Engineer: The target is a GGDEF domain-containing protein from Oceanobacillus, possibly just one domain of it. Its sequence is: MTGVNNRIAFLRSLKNIEGTLDKKYILAIVDIDNFKKINDTWGHYSGDECIVQFSRVLKENSEKYTPYRYGGDEFCLIFQDIDLEEAEEICGRIQEQLNKVDIKKLPDLNLTTSIGMAVYIDEMEVSEWFGCADRALYQAKEVRNAIRVY

We start from this 74-residue minibinder: SDPEERRRRILRRIDFFFLRYEDEMGDEALEAYAALGDADDPEEFRRRLDAFREAIHRSSDRLARRLERALSDL

Here is the predicted structure of the unmutated complex.
């Protein structure tokens, strides 16, 4: 439907990263702000359209880093061999481009995203790495349309 | 307190359990895991979670202990 990799592909990518020592990885968890409210207000068809547009923006603005759809409104990016400042800049551009999306059937909707990020540390289990990014995401959701780093 | 948030957290724990132990899971447990991701509502999710737990328990006491540990604070 959206042209992004699925949940199992994401999990397999994490497994392949676990224990590596010679590469740098940064995980970003990207969540659509107010997605339940969008579905409740406009129906699931409108929520599906938001997912389609969000997936397109994510693919177009994630450079060589293939996005994954982990859940209904949750997406993930894995950055490799770039520093945190560069990864944050990519995520910021994604947010900027998402703010420009105009869904014709929903002209009053301002589509935004919250992003939580964490650097992979070589003795970390991938479940811990995901948990760190998820805690940062929780902090970003307190403000919305924000990026937080663990 | 949010049922969707609780379901998401449980699924996350089971996803990482799957990644770690998939080679030790039998066909019944793998089928139940796949079905769990497709649950549409909280009652269906609870039913499929119970079925997954039962399948793990039938296959290995050791895996069952590992699963319950992974879910213990939810």
């Amino acid at each position: 439907m959206t042209g992004v990799n699925n949940r199992i592909a994401f999990l397999r990518s994490l497994k392949n990263i676990e224990g590596t020592l010679d590469k740098k990885y940064i995980l970003a968890i990207v969540d659509i702000d107010n997605f339940k409210k969008i579905n409740d207000t406009w129906g699931h068809y409108s929520g599906d359209e938001c997912i389609v547009q969000f997936s397109r923006v994510l693919k177009e603005n994630s450079e060589k880093y293939t996005p994954y759809r982990y859940g209904g409104d949750e997406f993930c990016l894995i950055f490799q061999d770039i520093d945190l400042e560069e990864a944050e800049e990519i995520c910021g551009r994604i947010q900027e481009q998402l703010n420009k999306v105009d869904i014709k059937k929903l002209p009053d909707l301002n589509l935004t995203t919250s992003i939580g990020m964490a650097v992979y540390i070589d003795e970390m289990e991938v479940s811990e790495w995901f948990g760190c990014a998820d805690r940062a995401l929780y902090q970003a959701k307190e403000v919305r349309n924000a990026i937080r780093v663990y | 307190s949010d049922p969707e948030e609780r379901r998401r957290r449980i699924l996350r724990r089971i996803d990482f359990f799957f990644l770690r132990y998939e080679d030790e899971m039998g066909d019944e447990a793998l089928e139940a895991y796949a079905a769990l991701g497709d649950a549409d509502d909280p009652e269906e999710f609870r039913r499929r979670l119970d079925a997954f737990r039962e399948a793990i328990h039938r296959s290995s006491d050791r895996l069952a202990r590992r699963l319950e540990r992974a879910l213990s604070d939810l």

What is the site like?

Analyst: It is mostly helical. The target's Leu11, Leu14, Val126 and Phe130 offer hydrophobic surface, bordered by Tyr70 and charged residues including Arg7, Arg12, Lys15, Glu74 and Asp134. The binder mainly uses its first helix, with help from its second. Every structure and binding outcome here is computed, not measured.

Engineer: Taking the starting design as our reference, do Arg12→Trp, Asp15→Glu and Glu22→Asp make it a better binder?

Analyst: No, a far worse one is predicted. All three first-helix residues originally form salt bridges: position 12 with the target's Asp134, 15 with its Arg7, and 22 with its Arg12 and Lys15. The candidate has no reliable placement, so the cause is unclear.

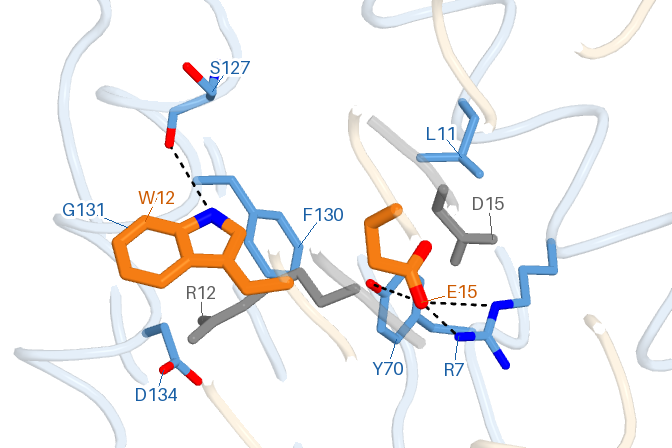
Asp15→Glu and Arg12→Trp, with old side chains gray, new ones orange, and target residues including Arg7, Phe130 and Asp134 blue. The close-ups each come from a single predicted structure, whose polar contacts are dashed; only those that persist from model to model count as bonds in the text.

Engineer: Can I order Asp15→Glu, Phe16→Trp and Gly37→Leu without worrying about losing binding?

Analyst: No, binding is expected to drop. Glu15 keeps its salt bridge, and Leu37, in the second helix, packs against the target's Arg7 and Ile8. But where Phe16 nestles among the target's Leu11, Leu14, Val126, Ser127 and Phe130, tryptophan reaches only Ser127, perhaps being too bulky. The binder's Arg8 also loses its bridge to the target's Glu74.

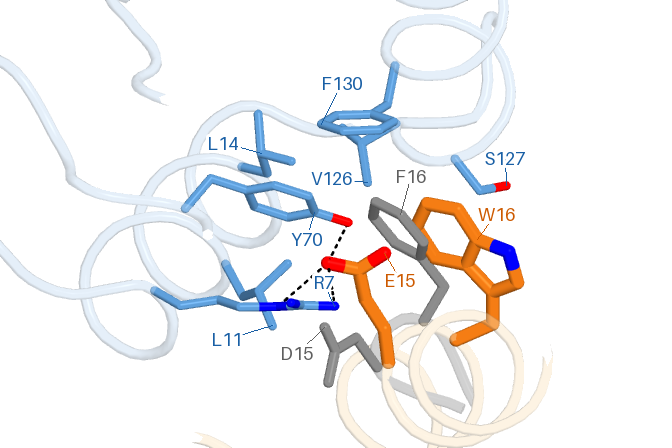
Asp15→Glu and Phe16→Trp beside the target's Arg7, Leu11, Ser127 and Phe130.

Engineer: Determine whether binding rises after Arg12→Leu and Gly37→Tyr.

Analyst: Yes, predicted binding rises, and this becomes the reference. Leu12 gives up the bridge to the target's Asp134 but lies against its Tyr70 and Phe130, rings that plausibly suit a nonpolar neighbor. Tyr37 rests on the target's Arg7, which glycine only grazes. Either mutation could be responsible.

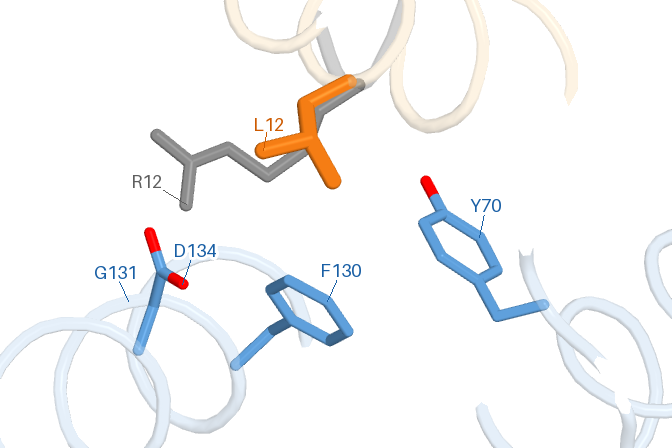
Arg12→Leu beside the target's Tyr70, Phe130 and Asp134.

Engineer: Does binding survive Phe18→Leu and Tyr33→His intact?

Analyst: No, it weakens sharply in the model. The first helix's Phe18 covers the target's Ile8 and Leu11, while leucine finds no lasting contact. The second helix's Tyr33 hydrogen-bonds to the target's Arg7 and touches Ile8, while histidine only brushes Arg7. Both replacements are smaller, probably leaving hydrophobic surface uncovered.

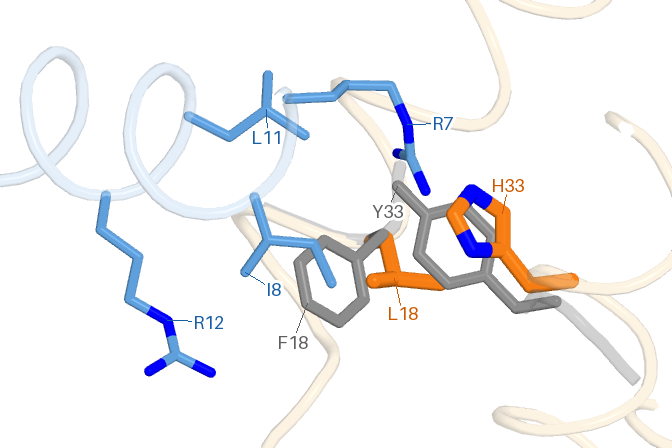
Tyr33→His and Phe18→Leu near the target's Arg7, Ile8 and Leu11.

Engineer: With Asp15→Phe, Phe18→Glu and Leu19→Tyr, does the binder hold on any differently?

Analyst: Yes, it is predicted to lose much of its hold. Phe15 trades aspartate's bridge to the target's Arg7 and hydrogen bond to Tyr70 for packing, and Glu18 takes over the bridge. Tyr19 extends beyond the target's Leu11 and Lys15 to hydrogen-bond with its Glu18. The binder shifts, losing the bridges to the target's Glu74 and Arg12, so the new contacts apparently don't compensate.

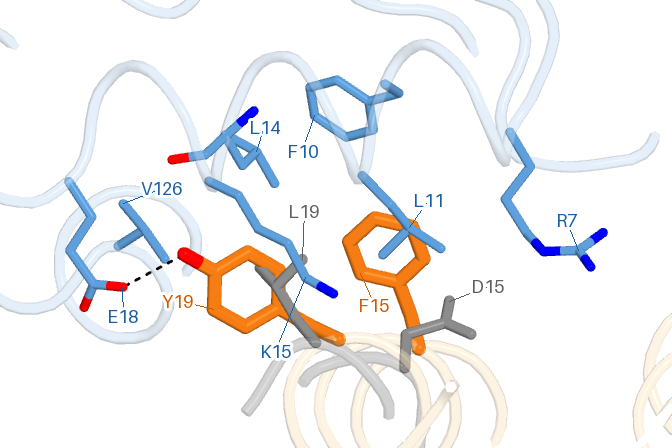
Leu19→Tyr and Asp15→Phe among the target's Arg7, Leu11, Lys15 and Glu18.

Engineer: Would swapping the reference for the candidate with Arg9→Glu, Glu22→Ser and Asp61→Gly improve our hit?

Analyst: No, it's a predicted setback. Positions 9, in the first helix, and 61, in the fourth, have no stable target contact either way. The likelier cause is Ser22, too short and uncharged to replace glutamate's bridges to the target's Arg12 and Lys15.

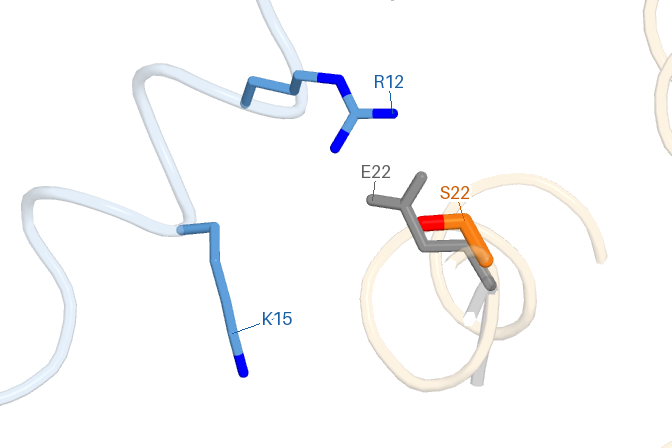
Glu22→Ser beside the target's Arg12 and Lys15.

Engineer: Do Pro3→Glu, Leu11→Asn and Leu19→Val, all in the first helix, make a better binder?

Analyst: Yes, by prediction they do, and we carry all three forward. Position 3 stays off the target, Asn11 newly skims the target's Arg7, and Val19 keeps leucine's packing against the target's Leu11 and Lys15. The binder's Asp23 gains a bridge to that lysine, which may help, though no single mutation can be credited.

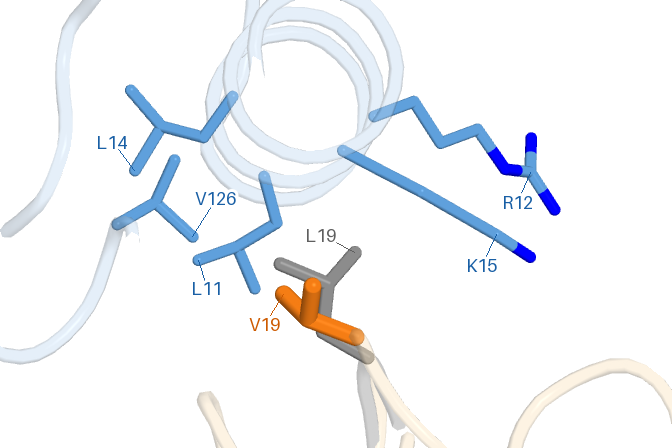
Leu19→Val near the target's Leu11, Leu14 and Lys15.

Engineer: Can I safely order Glu4→Asn and Arg20→Phe, in that same helix?

Analyst: No, modelled binding drops. Asn4 loses a faint touch on the target's Lys36. Arg20 only grazes the target's Glu125, whereas phenylalanine packs against its Lys15, Glu18 and Val126. Meanwhile the binder's Glu22 loses its bridge to Lys15 and Phe18 leaves the target's Leu11, so the added ring may disturb its neighbors.

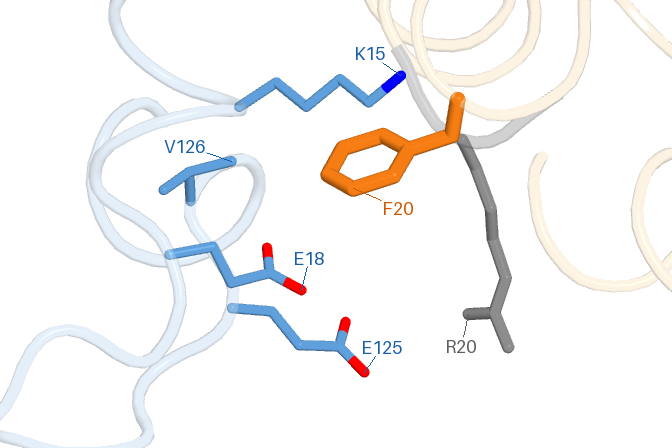
Arg20→Phe near the target's Lys15, Glu18, Glu125 and Val126.

Engineer: Determine whether binding rises after Asp2→Pro and His57→Leu.

Analyst: No, the prediction stays about flat, and the reference stands. These positions, in the first and third helices, don't engage the target before or after, which fits the result.

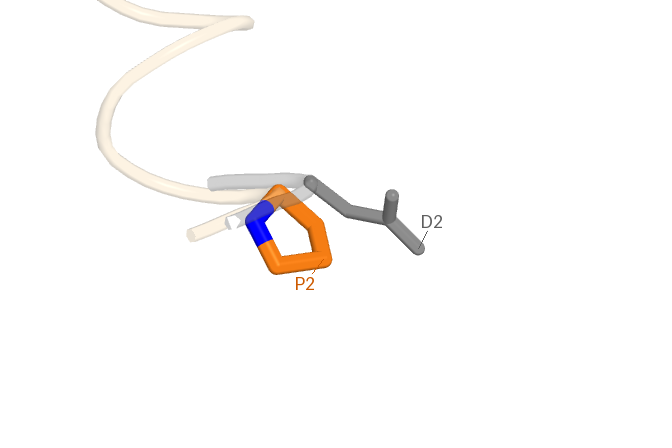
Asp2→Pro, with no target residue close enough to draw.

Engineer: Does binding survive Arg20→Lys, Glu22→Ser and Leu30→Val intact?

Analyst: No, it is predicted to weaken. Position 20 exchanges a glancing contact with the target's Glu125 for one with Lys15, and position 30, in the second helix, stays out of contact. Ser22 again forfeits the bridges to the target's Arg12 and Lys15, strengthening the suspicion that they matter.

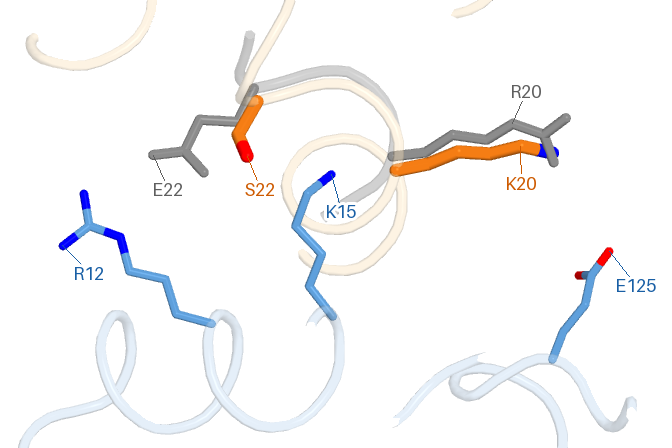
Glu22→Ser and Arg20→Lys near the target's Arg12, Lys15 and Glu125.

Engineer: If we swap in Leu12→Ile, Tyr37→Pro and Asp61→Gly, does the hold change?

Analyst: Yes, it holds on better in the model, making this the reference. Ile12 keeps the target's Phe130 but leaves Tyr70. Pro37 keeps the target's Arg7 but loses tyrosine's contacts with Gly71 and Gly72, and Gly61 remains away from the interface. The binder's Phe16 and Tyr33 gain packing on the target's Leu11 and Arg7, respectively. These trades don't clearly explain the gain.

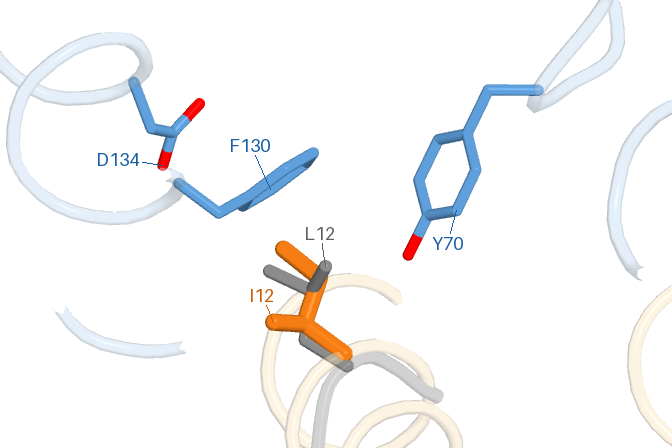
Leu12→Ile beside the target's Tyr70, Phe130 and Asp134.

Engineer: Would replacing the reference with the Asp15→Thr, Phe16→Ala and Phe18→Gln candidate improve our hit?

Analyst: No, the prediction is a major setback, with no dependable bound arrangement. These mutations remove the charge facing the target's Arg7 and the rings covering its hydrophobic surface from Ile8 to Phe130. That probably strips out the interface's core.

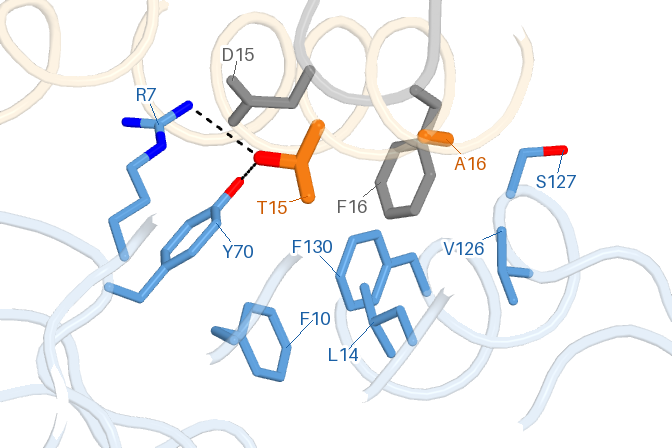
Asp15→Thr and Phe16→Ala near the target's Arg7, Leu14, Tyr70 and Phe130.

Engineer: Do Tyr33→Ile and Pro37→Tyr make this a better binder?

Analyst: Yes, they are predicted to, and both join the reference. Ile33 gives up the hydrogen bond to the target's Arg7 and just brushes Ile8, so that bond appears dispensable here. Tyr37 spreads across the target's Arg7, Ile8 and Leu11, where proline meets only Arg7. The smaller residue at 33 may make room for this ring.

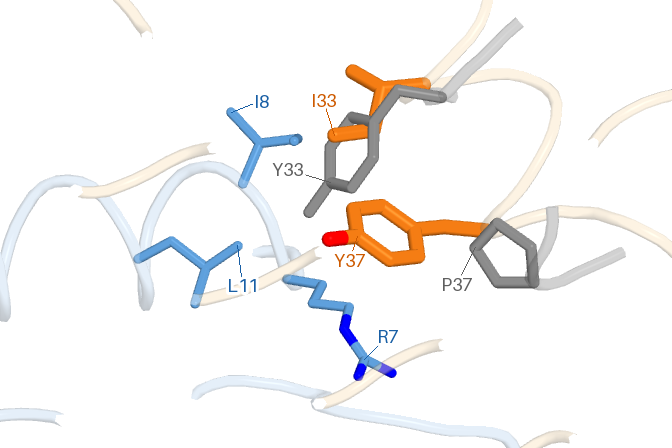
Pro37→Tyr and Tyr33→Ile beside the target's Arg7, Ile8 and Leu11.

Engineer: Can I order Ile12→Val, Phe16→His and Glu22→Ile without risking binding?

Analyst: No, expect a steep drop. The shorter Val12 hardly reaches the target's Phe130. The more polar His16 keeps Ser127 but loses the target's Leu14, Val126 and Phe130. Ile22 touches the target's Arg12 and Lys15 but cannot pair with their charges. Each loss could contribute.

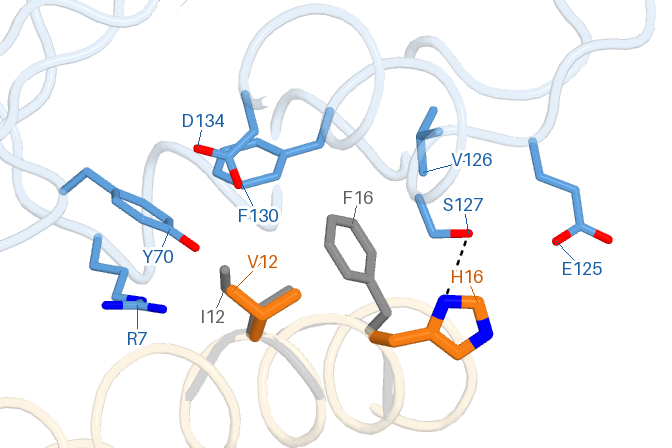
Phe16→His and Ile12→Val near the target's Val126, Ser127 and Phe130.

Engineer: Determine whether binding rises after Ile12→Leu, Asp15→Gln and Tyr37→Trp.

Analyst: No, computed binding falls a long way. Leu12 and Trp37 keep their predecessors' contacts. Gln15 still hydrogen-bonds to the target's Tyr70 but, being neutral, loses the bridge to Arg7. That makes it the main suspect, though the binder's Phe18 also slips off the target's Arg12.

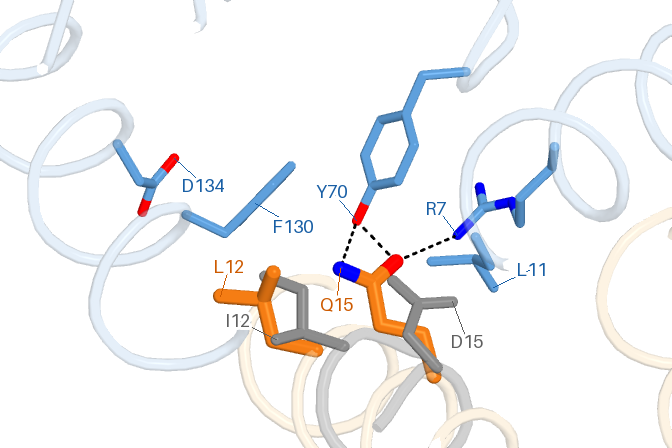
Asp15→Gln and Ile12→Leu near the target's Arg7, Tyr70 and Phe130.

Engineer: Does binding survive Arg8→Lys and Glu22→Asp intact?

Analyst: No, the model has it weakening, although both charges are preserved. Lys8, in the first helix, still bridges the target's Glu74 and Asp134 but loses arginine's packing against Glu74. The shorter Asp22 reaches the target's Lys15 but no longer its Arg12. Shape and reach seem to matter alongside charge.

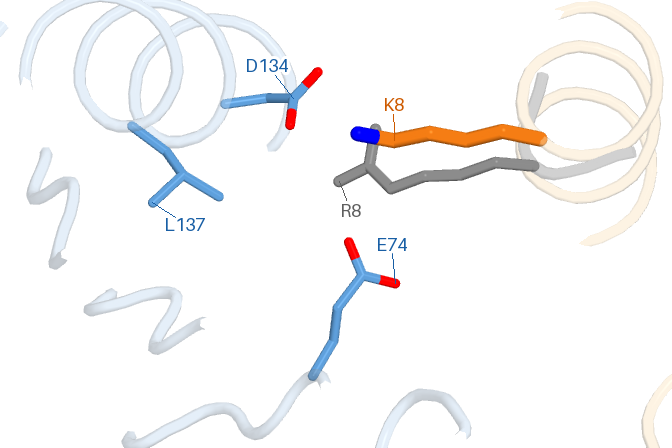
Arg8→Lys near the target's Glu74, Asp134 and Leu137.

Engineer: Which design comes out best overall?

Analyst: The reference that takes in Tyr33→Ile and Pro37→Tyr. Its predicted binding is far better than the start's, with a confidently modelled interface. It also carries Pro3→Glu, Leu11→Asn, Arg12→Ile, Leu19→Val and Asp61→Gly.

Its sequence is: SDEEERRRRINIRIDFFFVRYEDEMGDEALEAIAALYDADDPEEFRRRLDAFREAIHRSSGRLARRLERALSDL

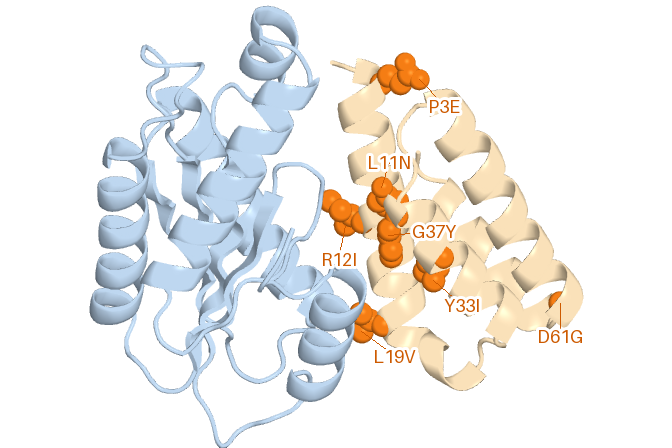
The final complex, with the target pale blue, the binder pale orange, and side chains that differ from the start as orange spheres.

Engineer: So what does this target want from a binder?

Analyst: The predictions favor a hydrophobic center on the first helix. Phe16 meets the target's Leu14, Val126 and Phe130, and Phe18 covers its Ile8 and Leu11. Medium-sized nonpolar residues flank them: Ile12 against the target's Phe130 and Val19 against its Leu11. From the second helix, Tyr37, paired with Ile33, covers the target's Arg7, Ile8 and Leu11.

Around that center, they favor matched charges with the right reach: Arg8 for the target's Glu74 and Asp134, Asp15 for its Arg7 and Tyr70, Glu22 for its Arg12 and Lys15, and Asp23 for that same lysine.

The mutations always come in groups, so individual effects remain inferences. Still, the predictions argue against replacing either phenylalanine, neutralizing or resizing Asp15 and Glu22, or adding bulk at positions 19 and 20 at the expense of nearby salt bridges.